The binder covered a patch of strands and loops on a TIGR03067 domain-containing protein from Altererythrobacter sp. Root672, where nonpolar side chains lay among glycines and a few acidic residues. Structures and outcomes alike were computed rather than measured, with each effect judged by comparing modelled complexes.

Target sequence: MSVLLAAATFAAPASAQSFVGEWRATAQAPDGEISETLTVEKTADGFSVTAKDVQPPPAEGMSAGPGMEIKLEGDSFSYKRIVSTPQGPLEIVYNGTVTGDTFTGTGEIMGFSVPYNGVRVKK

The first lead, a helical minibinder of 69 residues: SPYAGFTEKQREVAELALEIAEKRRKKHGPGKSDFYYVEAYPDAFAEFLRRMSDEQLDAQIERFRALLQ

Folding the sequences together gives this model.
Amino acid sequence: MSVLLAAATFAAPASAQSFVGEWRATAQAPDGEISETLTVEKTADGFSVTAKDVQPPPAEGMSAGPGMEIKLEGDSFSYKRIVSTPQGPLEIVYNGTVTGDTFTGTGEIMGFSVPYNGVRVKK
Amino acid sequence: SPYAGFTEKQREVAELALEIAEKRRKKHGPGKSDFYYVEAYPDAFAEFLRRMSDEQLDAQIERFRALLQ
């Protein structure tokens, strides 16, 4: 009886490691690196994804809308944004995987794929 | 033409992208697709291509050809 160890394991929900939180996100666009502070929140109807502090500052006539079609499944995420430009709207689809305090993934725009990575803000 | 002044590589990327967009539209119907905007907003698409380096264009040619297999 001296070898009985009560290994109390509990199955924590995986949702605690998901995309929810605040990130410094970086995309490797054709013209160079673009970074932003990304806020991902759970809401009554699902999730929200919003961005601020975009670097370098967006060119005149360019702005990104909020996240749409947001899907968080375990450590995986996808969401979409519409970027307004003087030449018309552009759709970007993001996909990625969270690992602890980082995420890795891609942003896809008109069939082009660029790296999309992030580091969690506030710790 | 929104593609005025395109290099050979830029033109090839554009042609491949338009072919993919057409095939997806015909196969799956009109719907949400990252290639929808290639057909719907050619000026924005052309401007995006003008910002790409030759290395990026080469990578996209390879990727788009694989998507057409």

On the target, the patch comprised P30 and D31, the stretch from T85 to V93, and the strand–loop–strand segment from E108 to V114. Each candidate was made from the current lead and compared with it.

## Candidate 1: R24→L/Y41→R

Binder R24, in helix 1, had no steady target contact, while loop residue Y41 lay against target P89. The modelled interaction probably got weaker. No reliable pose emerged, leaving the cause open.

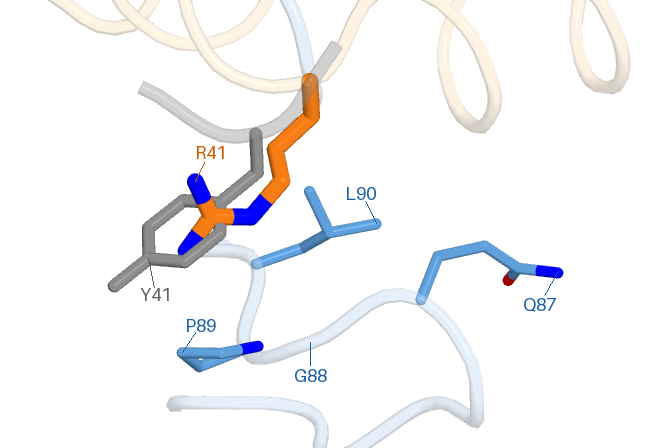
Y41→R near target Q87, G88, P89 and L90, with the old side chain gray, the new one orange and target residues blue. Dashes in these pictures mark polar contacts in a single prediction; the text follows the consensus of the predictions, so the two can differ.

## Candidate 2: R51→K/Q60→V

Binder R51, in helix 3, formed a salt bridge with target D31, and Q60, in helix 4, touched target F112. The predicted interaction was essentially unchanged, and the lead stayed. Lysine preserved the salt bridge and valine still met F112, which may explain the tolerance.

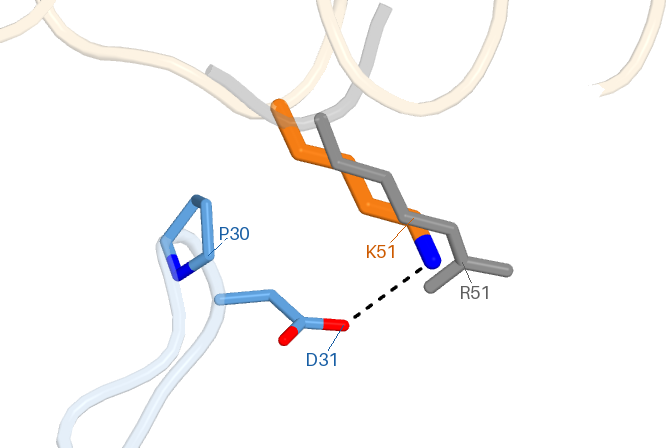
R51→K beside target P30 and D31.

## Candidate 3: A44→N/Q60→L

Binder A44, in helix 3, rested on target Q87 and L90, and Q60 on F112. The pair was predicted to destabilize the complex. The binder's placement became uncertain; a polar amide may have suited L90 poorly, but neither mutation was isolated.

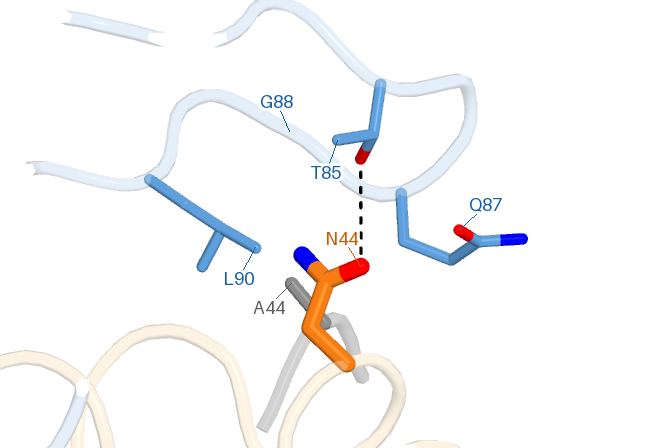
A44→N near target T85, Q87, G88 and L90.

## Candidate 4: Y41→R

This time the binder tyrosine against target P89 was replaced alone. The modelled interaction got weaker, with no dependable pose. Aromatic rings pack well against proline, and in this lead arginine apparently could not make up for that contact.

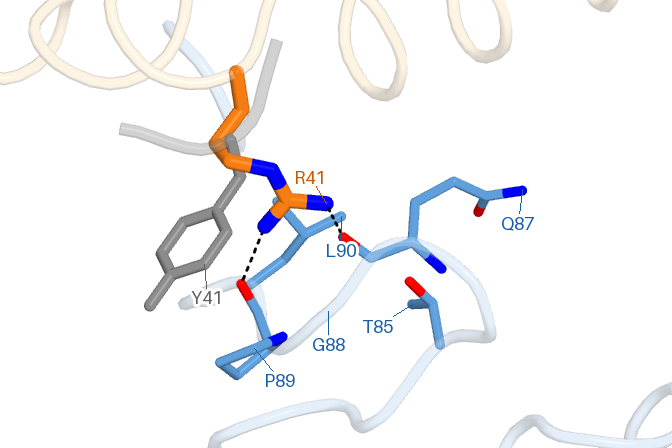
Y41→R near target T85, Q87, G88, P89 and L90.

## Candidate 5: Y41→A

The same ring on target P89 was cut back to a methyl group. This was computed to be unfavorable, and the pose was unresolved. Since a small, neutral residue also fared poorly, losing the ring seemed a likelier cause at this stage than arginine's charge.

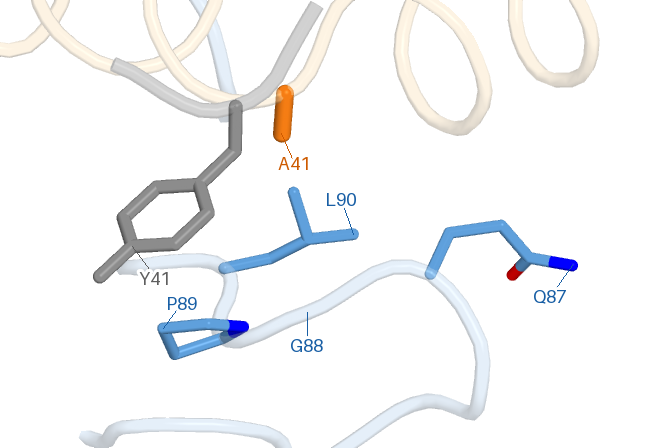
Y41→A near target Q87, G88, P89 and L90.

## Candidate 6: F45→R/F48→R

Both helix 3 phenylalanines covered target M110 and F112, and F48 also reached P30 and I109. The modelled interaction became far weaker, and the binder had no clear placement. Burying charges against such a nonpolar surface was probably costly.

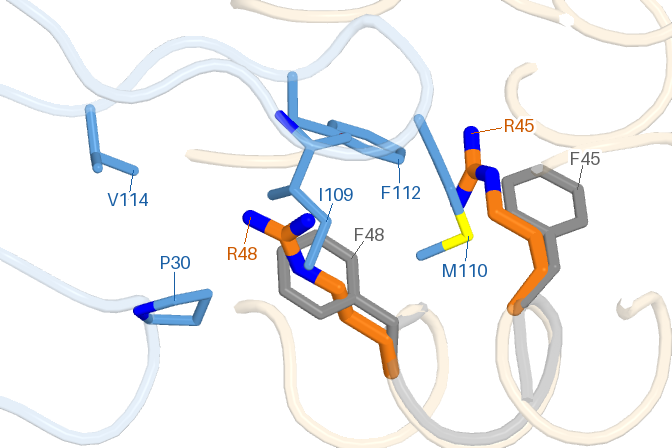
F45→R/F48→R, with the variant laid onto the earlier pose, near target P30, I109, M110, F112 and V114.

## Candidate 7: F35→H/D43→S

Binder F35, in helix 2, lay over target G111, while D43, in helix 3, grazed Q87. Together the mutations were computed to be unfavorable. No trustworthy pose was available to explain why.

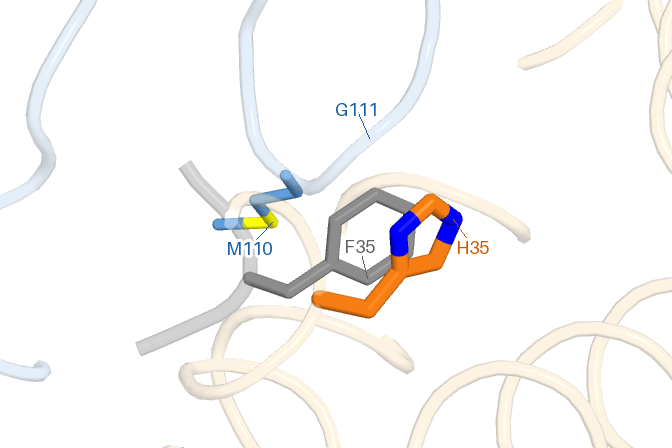
F35→H near target M110 and G111.

## Candidate 8: S33→N

Binder loop residue S33 made only glancing contact with target E91. Asparagine was predicted to destabilize the complex. The pose became uncertain, and so slight an original contact did not explain the loss.

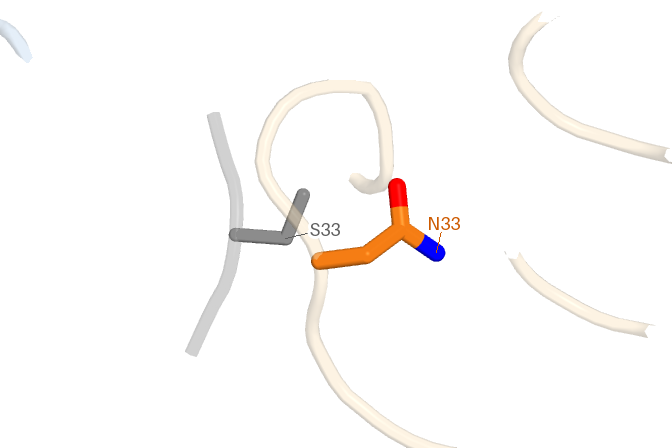
S33→N, with no target residue close enough to be drawn.

## Candidate 9: A44→L

The binder's small A44 sat against target Q87 and L90. With leucine the modelled interaction got much stronger, and this became the current lead. L44 packed against target T85 and M110, and its backbone hydrogen-bonded to Q87. Binder Y41 also gained contact with G88 and L90 and a hydrogen bond to the P89 backbone. The larger nonpolar side chain probably filled spare room and reseated the neighboring loop.

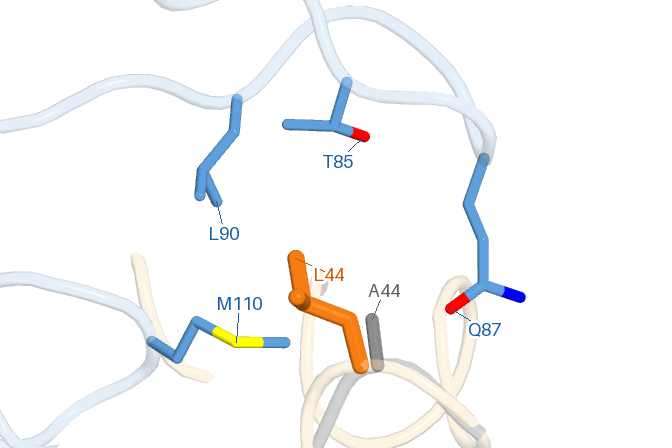
A44→L, with the old binder laid onto the new pose, near target T85, Q87, L90 and M110.

## Candidate 10: Y41→R/L49→A

Binder Y41 now spanned target Q87 to L90 and bonded to the P89 backbone, while L49, in helix 3, leaned on F112. The pair was predicted to stabilize the complex and was carried forward.

R41 hydrogen-bonded to the Q87 backbone, and A49 only brushed F112. Binder L44 shifted from T85 to Q87, Y37 lost its packing on E91, and D43 lost a backbone hydrogen bond to Q87. Arginine had been unfavorable earlier, so L44 or A49 may have changed how it fitted, but neither mutation could be credited alone.

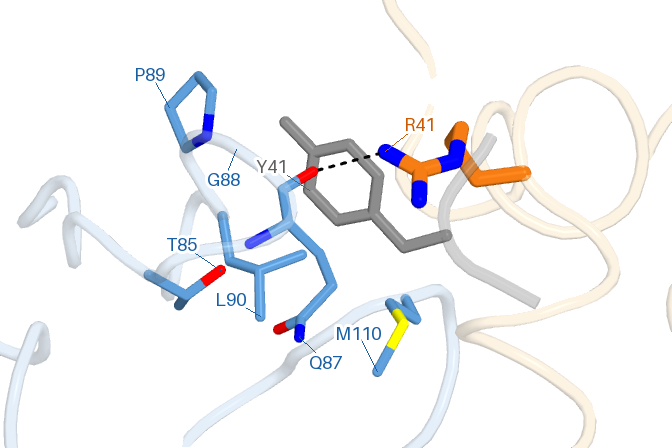
Y41→R near target T85, Q87, G88, P89, L90 and M110.

## Candidate 11: F35→S

Binder F35 capped target G111. The modelled interaction weakened greatly, and S35 kept no steady target contact. Glycine leaves the backbone exposed for a flat ring to lie on, and serine was probably too small and polar to cover it.

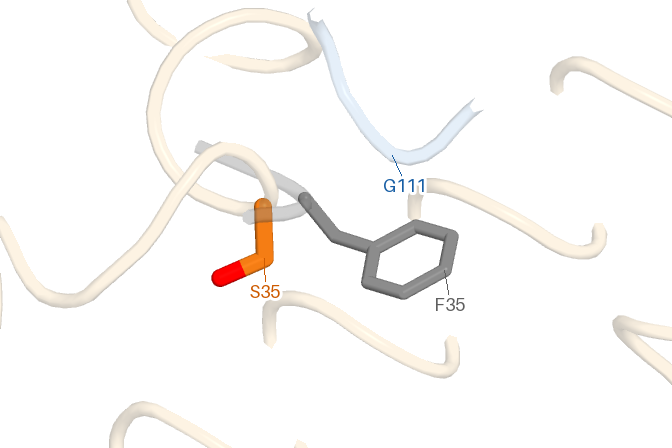
F35→S beside target G111.

## Candidate 12: R51→L/Q60→I

Binder R51 paired with target D31, while Q60 touched F112 and now hydrogen-bonded to the S113 backbone. The change was computed to be highly unfavorable, and no convincing pose remained. Neither new side chain could form those polar bonds. Because valine had been tolerated at 60 in the first lead, the salt bridge was the likelier loss, though this was not isolated.

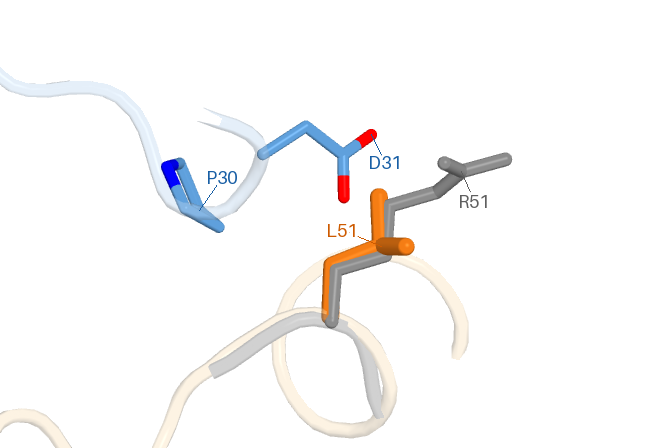
R51→L, with the variant laid onto the earlier pose, near target P30 and D31.

## Candidate 13: K32→R/A49→L

Binder loop residue K32 had no lasting target contact, and A49 skimmed target F112. These mutations were predicted to destabilize the complex severely. Yet L49 regained packing on F112, R32 grazed E91, and binder L44 picked up L90. The contacts did not explain the loss.

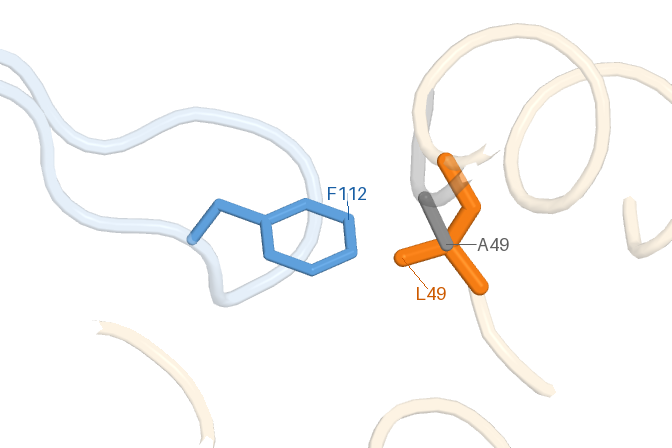
A49→L beside target F112.

## Candidate 14: Y37→L/R41→N

Binder Y37, in helix 2, packed against target L90 and M110 and hydrogen-bonded to the P89 and E91 backbone; R41 bonded to that of Q87. The modelled interaction got much weaker. L37 kept the packing, but N41 hardly reached Q87 and M110. Binder L44 left Q87 and, along with F45, gained contact with M110. The shorter side chains had lost the hydrogen bonds, which the added packing apparently could not replace.

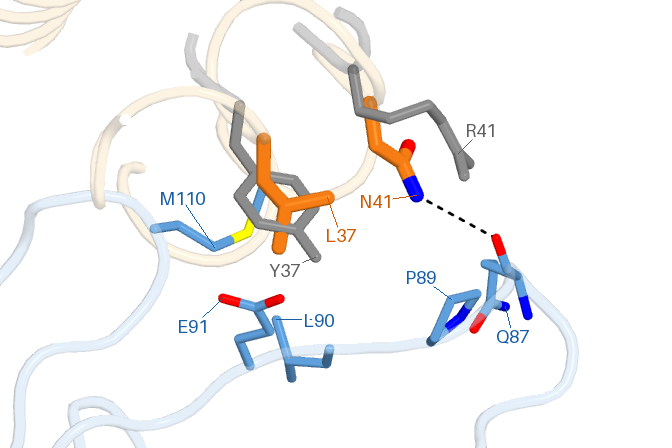
Y37→L/R41→N near target Q87, P89, L90, E91 and M110.

## Candidate 15: F35→Y/F48→M

Binder F35 covered target G111, and F48 lay among P30, I109, M110 and F112. The combination was computed to be strongly unfavorable. Y35 still met G111, but M48 missed M110. Either thinner packing at 48 or the added hydroxyl at 35 could have been responsible.

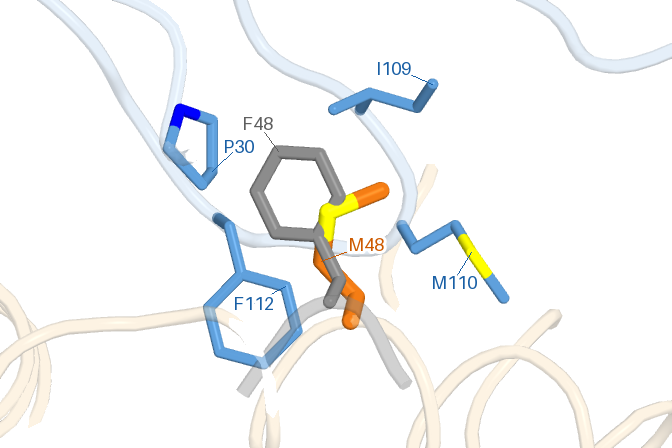
F48→M near target P30, I109, M110 and F112.

## Candidate 16: F35→H

The binder's ring over target G111 was exchanged on its own. The modelled interaction got weaker, although H35 kept the contact. Histidine cost less than serine had, suggesting that a flat ring helped and that a larger, nonpolar one fitted better.

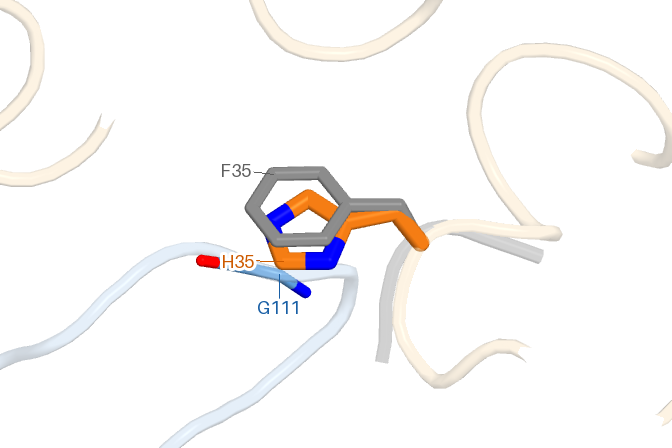
F35→H beside target G111.

## Candidate 17: D34→N/L44→A

Binder D34, in helix 2, shared a backbone hydrogen bond with target G111 but held its negative charge near E108; L44 touched Q87. The pair was predicted to stabilize the complex and became the current lead.

N34 packed against E108 and I109 and hydrogen-bonded to the backbone of E91, I109, M110 and G111. The restored A44 met L90 and M110, binder Y37 regained packing on E91, and R41 moved its bonding from Q87 to the G88 and P89 backbone. The neutral amide plausibly relieved repulsion and supplied a hydrogen-bond donor, although its effect was not separated from that of A44.

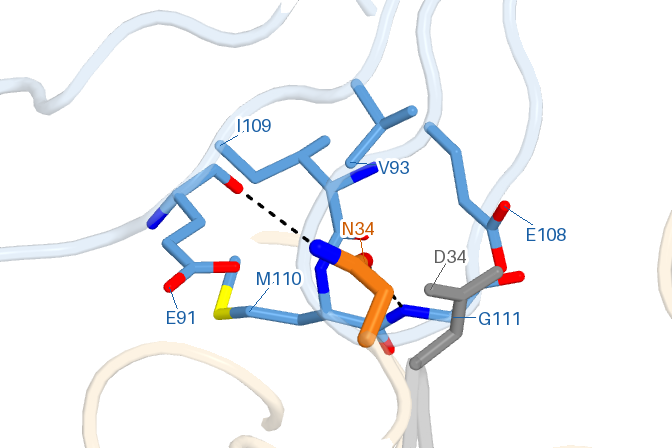
D34→N near target E91, V93, E108, I109, M110 and G111.

## Candidate 18: F35→I/Q60→N

Binder F35 rested on target G111, while Q60 touched F112 and bonded to the S113 backbone. The result was computed to be unfavorable. N60 kept both interactions, but I35 scarcely reached G111. Binder N34 also shifted, losing I109 and its bond to M110 while gaining bonds to E108 and G111 and packing on M110. A branched side chain was probably a poor substitute for the ring, though Q60→N may have contributed.

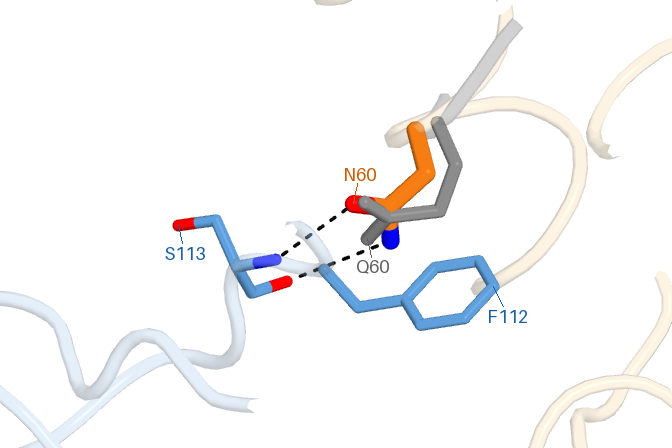
Q60→N beside target F112 and S113.

## What the predictions favor

Candidate 17 was the best design overall, with a confidently modelled interface and a far stronger predicted interaction than the starting binder. Its net mutations were D34→N/Y41→R/L49→A.

Final sequence: SPYAGFTEKQREVAELALEIAEKRRKKHGPGKSNFYYVEARPDAFAEFARRMSDEQLDAQIERFRALLQ

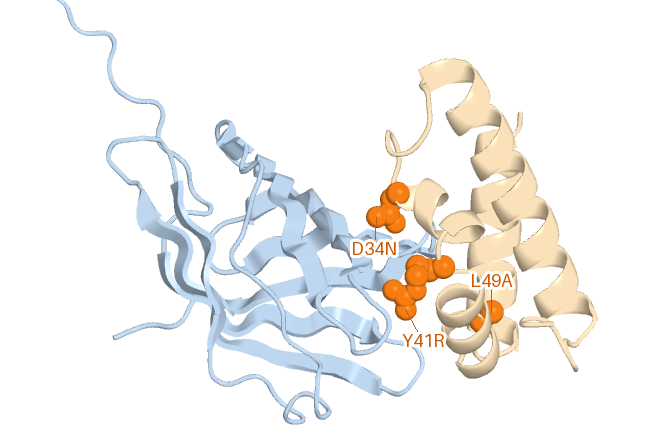
The final complex, with the target pale blue, the binder pale orange and side chains differing from the start as orange spheres.

The predictions favored nonpolar cover for target M110 and F112, supplied by binder F45 and F48, with V13, M52 and F64 also around F112. Target G111 was best covered by phenylalanine at binder position 35.

Around this center, they favored polar groups that reached target backbone: neutral N34 near E108, long R41 at G88 and P89, and Q60 at S113. Binder Y37 lay across L90, E91 and M110. Positive side chains complemented the target's acids, with arginine or lysine at 51 for D31, and R63, which was never varied, for E108.

Positions 41 and 44 depended on their surroundings: tyrosine and leucine were favored early, arginine and alanine in the final design, alongside a small A49. The predictions argued against charges in the nonpolar center, replacing F35, and shortening both 37 and 41. Less certainly, because these changes came in pairs, they disfavored an acid beside E108 and an uncharged residue facing D31.